Design review of a nanobody against Vibrio regulator of ribonuclease activity A

The site on this target, regulator of ribonuclease activity A from Vibrio, poses a problem of mixed chemistry. Leucines, valines, prolines and aromatic rings lie among acidic and basic side chains, and much of the surface is loop with exposed backbone. A binder has to cover the nonpolar patches while finding partners for the polar groups it takes out of water. Every structure and change in binding described here is a computed prediction, not a measurement.

Target sequence: MNEHYEQKLKQALRQKSVMPYLTIILGPTKEQCPVHTKNKGLVLPVDDRYWTEFPMRETSACRCSIRQVSKYEYQKLKAEGVLEVPVD

Starting nanobody: EVQLVESGGGLVQPGGSLTLSCAASGSIRQLLIMAWYRQAPGKKRELVAGIISDLNTKYMDSVKGRFTISRDNAKNSVYLQMNSLRAEDTAVYYCAASQGIGTFSTSDYWGQGTLVTVSS

Backbone model:
């Protein structure tokens, strides 16, 4: 696991009582990581298996990162319909 | 590889209930989306319900209030509780799953289906 990503994930886990969710920050539009680009808009609990099974920056081609999301922001996103399950 | 196996289908009278189960097995990384689809004879396959992780759900309009999707991420299993069943619910029900959320039509895994017949 990339050292920088590992440190960010450990910090997020320590702060989960205040900032319980994570979301993906994609790299530049023209340098899209195929692993994380298909999950744009994903918001999951900080302790979800996703963050260790699909780690950011495992290769030099991956410029993705994570951002912490508060309970308040999560509820706002949910109320706005942004977190709808993308199936039809 | 991941395999999805449905169970719980059968014959039920109108107004009855069934619980469908789907278990994922094999070498499994996180399945972000799990869903139930159905296909009646002569009709196109249609979404019944979907769930992302164990947070948010989506239902087709005709099943809202009657069907409930739920999920056990520790067991990689998804369930469909079907209440107040009607003849129009007769179909083969398929479990589907994806490791990505960006493209609906690319559900990565499908089960073989379980038949639900609603008849007097």
């Amino acid at each position: 696991m990339n050292e920088h990503y590992e440190q960010k994930l450990k910090q997020a886990l320590r702060q989960k009582s205040v900032m319980p969710y994570l979301t993906i920050i994609l790299g530049p539009t023209k340098e899209q990581c195929p692993v994380h680009t298909k999950n744009k808009g994903l918001v999951l609990p900080v302790d979800d298996r996703y963050w260790t099974e699909f780690p950011m920056r495992e290769t030099s081609a991956c410029r993705c990162s994570i951002r912490q999301v508060s309970k308040y922001e999560y509820q706002k996103l949910k109320a706005e319909g942004v977190l709808e399950v993308p199936v039809d | 590889e991941v395999q999805l196996v449905e169970s719980g289908g059968g014959l039920v009278q109108p107004g009855g209930s069934l619980t469908l189960s789907c278990a994922a097995s094999g070498s499994i990384r996180q399945l972000l989306i799990m869903a139930w689809y159905r296909q009646a004879p002569g009709k196109k396959r249609e979404l019944v319900a979907g769930i992302i992780s164990d947070l948010n759900t989506k239902y087709m309009d005709s099943v809202k209030g009657r069907f409930t999707i739920s999920r056990d991420n520790a067991k990689n299993s998804v369930y469909l509780q079907m209440n107040s069943l009607r003849a129009e619910d007769t179909a083969v029900y398929y479990c589907a799953a994806s490791q990505g959320i960006g493209t609906f039509s690319t559900s990565d895994y499908w089960g073989q289906g379980t038949l639900v017949t609603v008849s007097s």

Numbering is sequential along each chain, not by an antibody scheme. At the start, the binder's CDR1 lies against target D48, R49, Y50, E53 and F54, CDR2 reaches target P45 and V85, and CDR3 meets target K38, N39 and V87. Every substitution is in the binder, and each step builds on the best design so far, called the reference.

In step 1, the N56T and G100T variant is predicted to be far less able to bind. Binder N56 hydrogen-bonds to the backbone of target L83, while binder G100 only grazes target K38 and N39. The variant has no reliable pose. Branched threonine may suit either loop poorly, but the two effects cannot be separated.

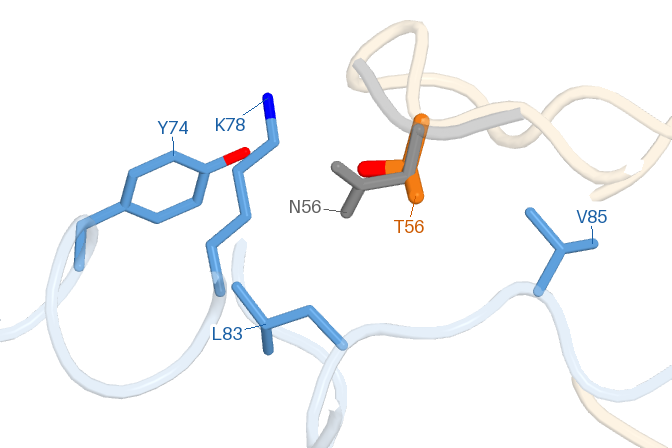
N56T is overlaid on the earlier pose, with the old side chain gray, the new one orange, and target Y74, K78, L83 and V85 blue. Only one of the repeated predictions is pictured each time, with dashes for its possible hydrogen bonds; some don't hold up in repeat predictions, and the text doesn't count them.

Step 2 pairs L55R with N56D and gives a large loss in predicted affinity. In the reference, binder L55 rests on target P45 and its neighbor N56 bonds to the target backbone. Both neutral side chains become charged, which plausibly makes them costlier to bury, though no dependable pose confirms this.

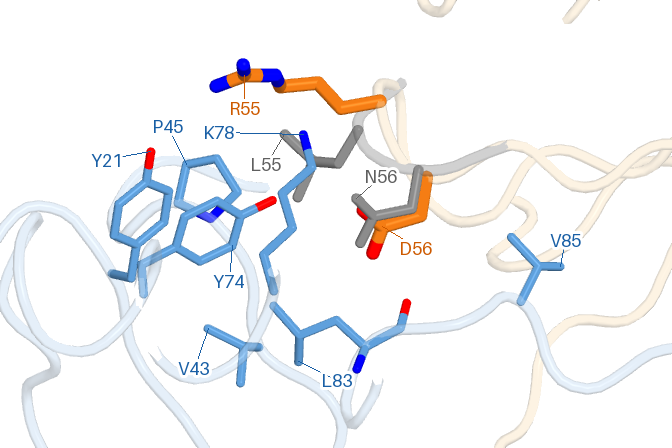
L55R and N56D are overlaid on the earlier pose near target P45, Y74 and L83.

Applied alone in step 3, L32W is expected to disfavor binding. Binder L32 packs against target L42 and Y50, and the tryptophan variant cannot be placed with confidence. Since both residues are hydrophobic, size or shape is the likely difficulty.

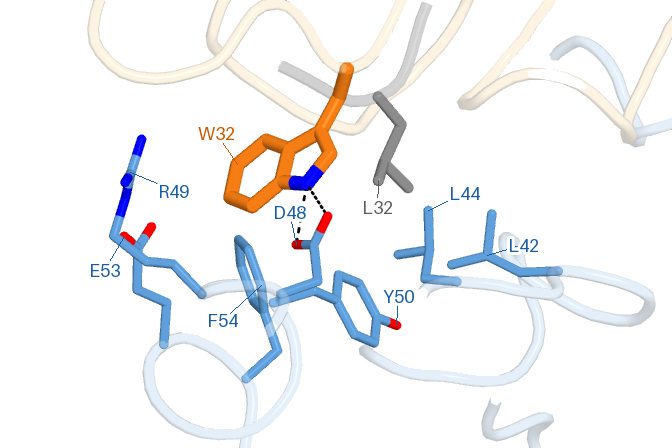
L32W is shown with target L42, L44, Y50 and F54.

The computed effect of step 4, N56D with G102R, is strongly unfavorable. Aspartate lacks the amide donor that binder N56 offers target L83. Binder G102 pairs backbone to backbone with target K38, an approach that may need glycine's small size. Without a settled pose, either could be responsible.

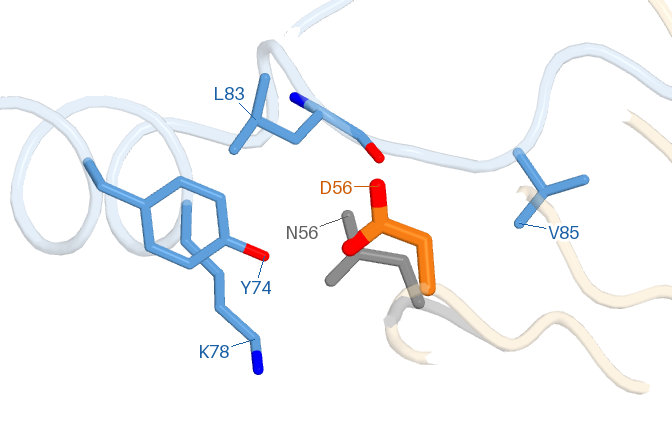
N56D is overlaid on the earlier pose beside target Y74, K78, L83 and V85.

In step 5, Q30I with L32M is predicted to leave the nanobody much less able to bind. Binder Q30 hydrogen-bonds to target D48 and, through its backbone, to target E53. Isoleucine has no polar side chain to offer, and methionine changes the shape presented to target L42 and Y50. The new contacts are uncertain.

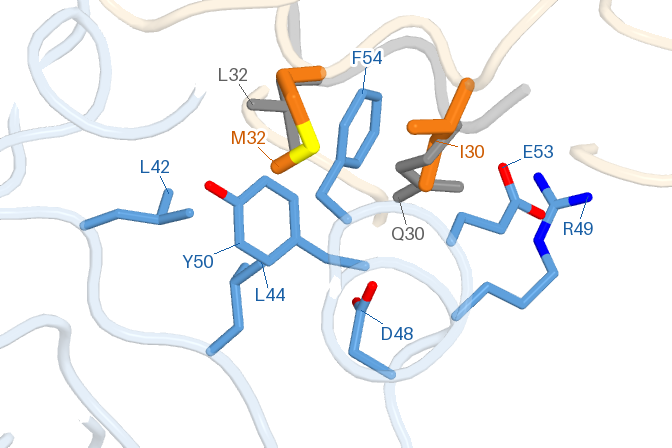
Q30I and L32M are shown with target L42, D48, Y50 and E53.

Step 6, L32N with L55V, shows a large loss in modelled affinity. Asparagine puts a polar amide where leucine covers target L42 and Y50, and valine shortens the side chain on target P45. No trustworthy pose emerges, and the starting design remains the reference.

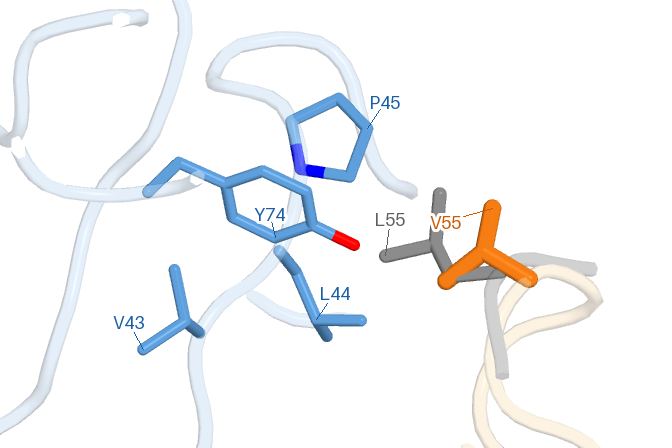
L55V is overlaid on the earlier pose near target V43, L44, P45 and Y74.

In step 7, I101W with F104R is predicted to favor binding. Binder I101 packs against target N39 and L42 and hydrogen-bonds to N39 through its backbone. Tryptophan keeps these contacts, extends over target G41, L83 and P86, and adds a backbone bond to target K38. Binder R104 trades phenylalanine's contact with target V87 for a salt bridge to target D88. Elsewhere, binder Q30 and N73 gain hydrogen bonds to target Y50 and R49, respectively. Wider coverage and charge pairing may each help, and both substitutions enter the reference.

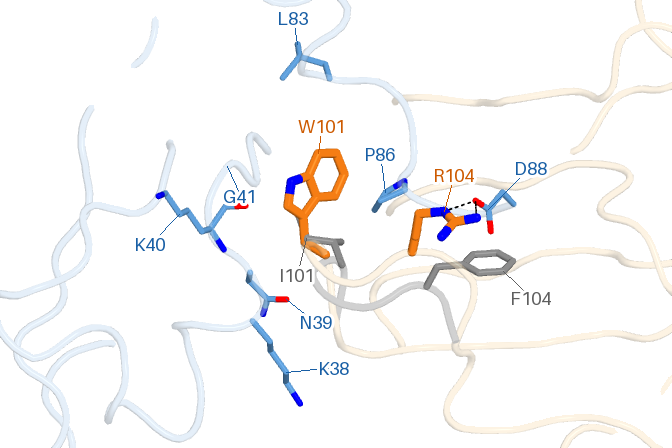
I101W and F104R are shown with target K38, N39, G41, L83, P86 and D88.

For step 8, R104Y with S105H, the predicted effect is strongly unfavorable. Tyrosine lies against target P86 but gives up the salt bridge to target D88. Binder S105 brushes the target's C-terminal loop, where histidine finds no lasting contact. The lost charge pair is a plausible cause, though not an isolated one.

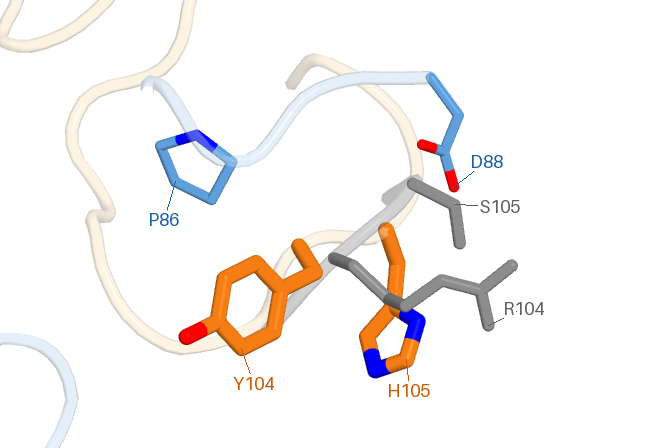
R104Y and S105H are shown with target P86 and D88.

The I51L and K58Y variant of step 9 is expected to bind less well. In the reference, binder K58 makes a salt bridge with target E84 and a hydrogen bond to the backbone of target V87. Tyrosine replaces both with packing on target V85, while binder position 51 loses its faint touch on that valine. The pose also shifts: binder Q30 loses its bonds to target D48 and Y50, and binder R29 pairs with target E53 but nears the like charge of target R49. The cost may therefore be spread across the interface.

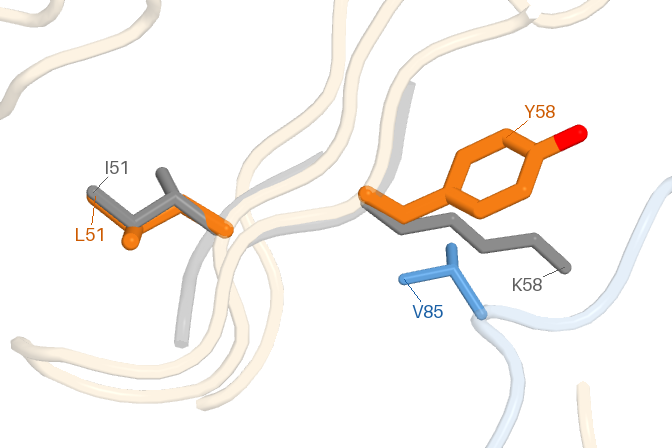
I51L and K58Y are shown near target V85, with the old binder overlaid on the new pose.

Step 10, L55V alone, gives a gain in predicted affinity. Leucine here touches target Y21, P45 and Y74, whereas valine keeps only P45. Binder Q30 gains packing against target Y50, and binder D54 comes close to the similarly charged target D48. These contacts do not clearly explain the gain, although a smaller residue may let the binder seat better. V55 is carried forward. The result also points to L32N as the likelier liability in step 6, albeit on a different background.

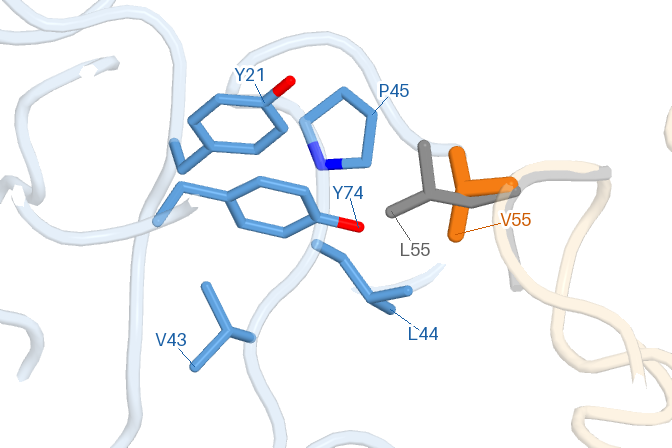
L55V is shown with target Y21, P45 and Y74.

Applied in step 11, Q30E with I52L strongly disfavors predicted binding. Glutamate still packs against the target but loses glutamine's hydrogen bonds to target D48, Y50 and E53. Binder position 52 keeps target L42 and exchanges target V85 for L44, while binder I28 and R29 lose their hydrogen bonds. An acid near two target acids may be unsettling CDR1, though I52L could contribute.

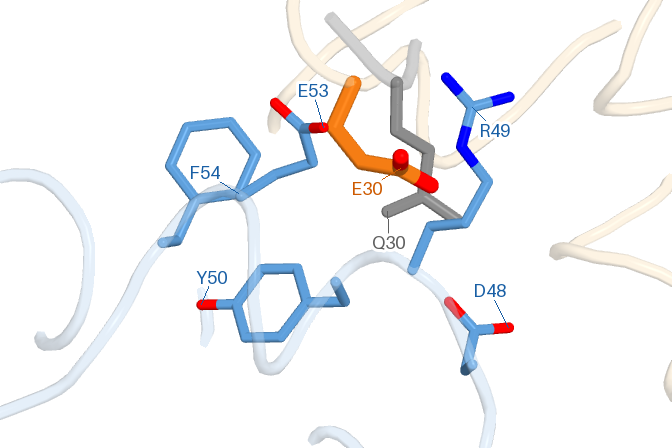
Q30E is shown with target D48, R49, Y50, E53 and F54.

The modelled effect of step 12, K58Y with G100R, is highly unfavorable. Tyrosine again removes the charge that pairs with target E84, and arginine puts a large cation where glycine skims target K38. Repulsion is possible there, but the variant's placement is too uncertain to tell.

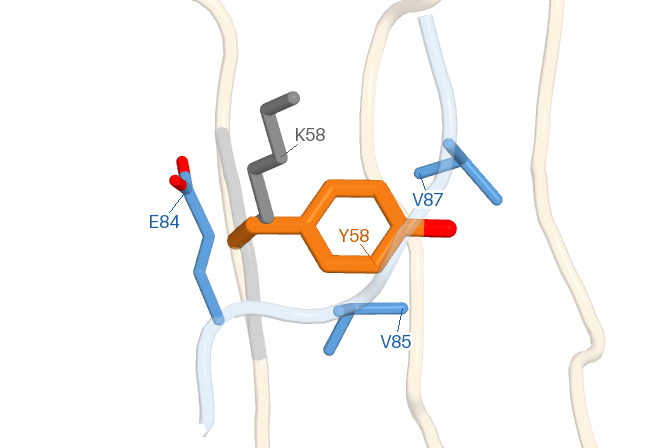
K58Y is overlaid on the earlier pose beside target E84, V85 and V87.

In step 13, Q30R with W101M is predicted to leave the nanobody far less able to bind. Arginine may be too long for the hydrogen bonds of binder Q30, and it brings positive charge toward target R49. Methionine replaces a ring that spans target N39, G41, L42, L83 and P86. No reliable pose is available to apportion the loss.

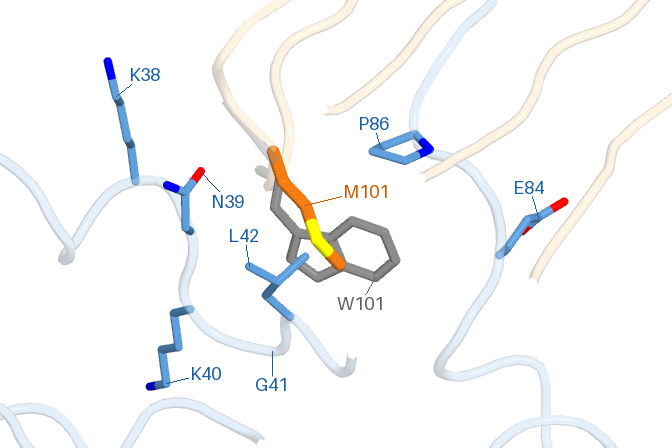
W101M is shown with target K38, N39, G41, L42 and P86.

Step 14, N56F with K58Y, brings a large loss in computed affinity. In this reference binder N56 hydrogen-bonds to target Y74, and binder K58 holds target E84, V85 and V87. Two aromatic rings probably cannot reproduce that polar arrangement, and their own contacts are unresolved.

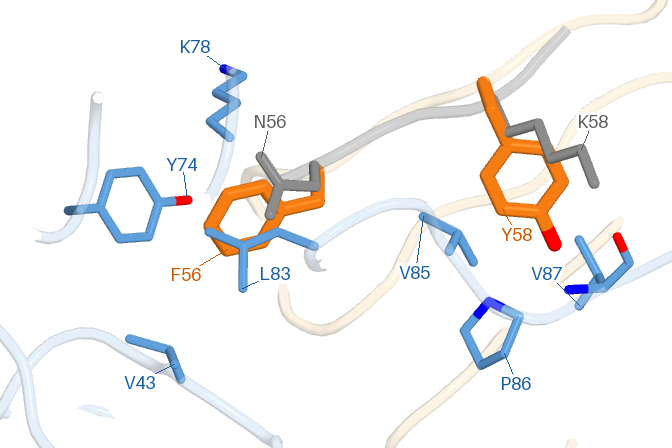
N56F and K58Y are overlaid on the earlier pose near target Y74, L83, V85 and V87.

In step 15, R29S with Q99H is expected to disfavor binding strongly. Binder R29 lies on target F54 and bonds to the backbone of target E53, while binder Q99 packs against target K38 and F54 and bonds to target N39. Both replacements make only glancing contact, and binder I28 and Q30 lose bonds to target R49 and D48. Uncovering target F54 may be part of the cost.

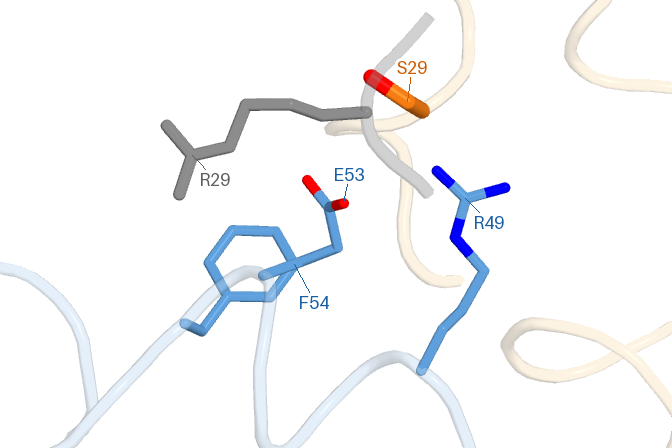
R29S is shown with target R49, E53 and F54.

For step 16, I33L with G102Y, the predicted effect is very unfavorable. Binder position 33 moves from target P86 to V85, and tyrosine loses glycine's backbone bond to target K38 while scarcely engaging the surface. Binder N56 gains contact with target L83, but binder I28, L47 and K58 each lose an interaction. As in step 4, bulk at binder position 102 is a suspect.

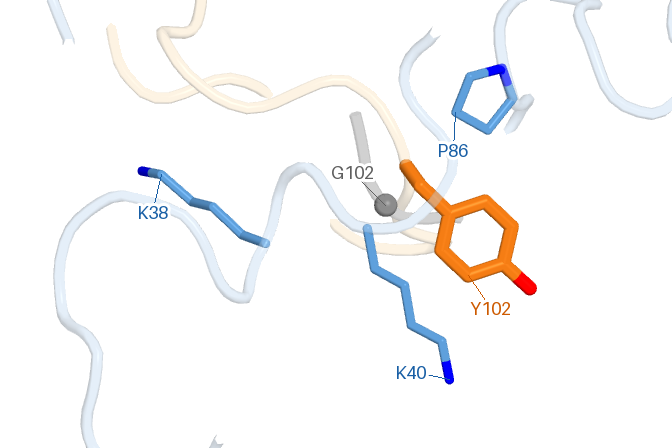
G102Y is shown with target K38, K40 and P86.

The G100N and W101I variant of step 17 is predicted to be better able to bind. Where glycine hardly reaches the target, asparagine packs against target K38 and N39 and hydrogen-bonds to N39. Isoleucine gives up tryptophan's contacts with target K38, K40, G41 and L83, but keeps the backbone bond to target N39 and packing on N39, L42 and P86. The new amide may outweigh the smaller footprint, though neither substitution is tested alone. Both are kept.

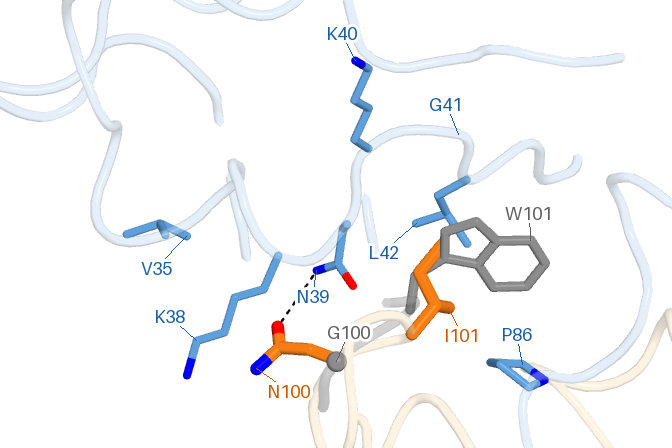
G100N and W101I are shown with target K38, N39, L42 and P86.

This variant is the best overall, with predicted binding far better than the start. It carries L55V, G100N and F104R, and position 101 is back to isoleucine.

Final nanobody: EVQLVESGGGLVQPGGSLTLSCAASGSIRQLLIMAWYRQAPGKKRELVAGIISDVNTKYMDSVKGRFTISRDNAKNSVYLQMNSLRAEDTAVYYCAASQNIGTRSTSDYWGQGTLVTVSS

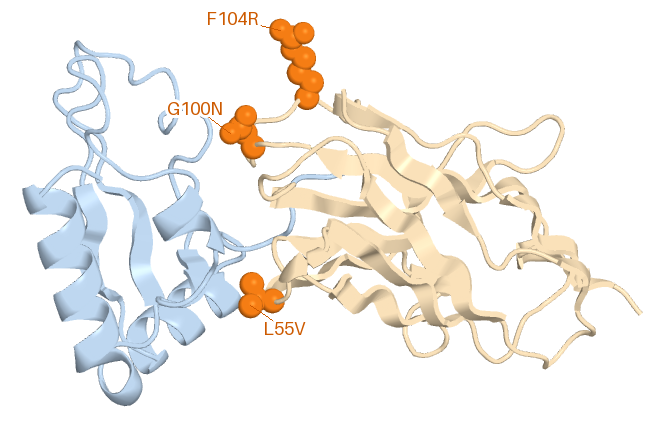
The final complex is shown with the target pale blue, the binder pale orange, and side chains that differ from the start as orange spheres.

The predictions favor a binder whose CDR1 offers a neutral amide at position 30 for target D48 and Y50, leucine at 32 for target L42 and Y50, and arginine at 29 over target F54. In CDR2 they favor compact valine at 55 on target P45, asparagine at 56 for target Y74, and lysine at 58 for target E84 and the V87 backbone. In CDR3 they favor asparagine at 100, isoleucine or tryptophan at 101, and glycine at 102 along target K38 and N39. Arginine at binder position 104 belongs to the best design, although its salt bridge to target D88 is not among the final contacts.

The predictions argue against tryptophan at binder position 32. Less firmly, because the evidence comes from paired substitutions, they argue against a polar residue there, replacing binder Q30 or N56, tyrosine at 58, and bulk at 102.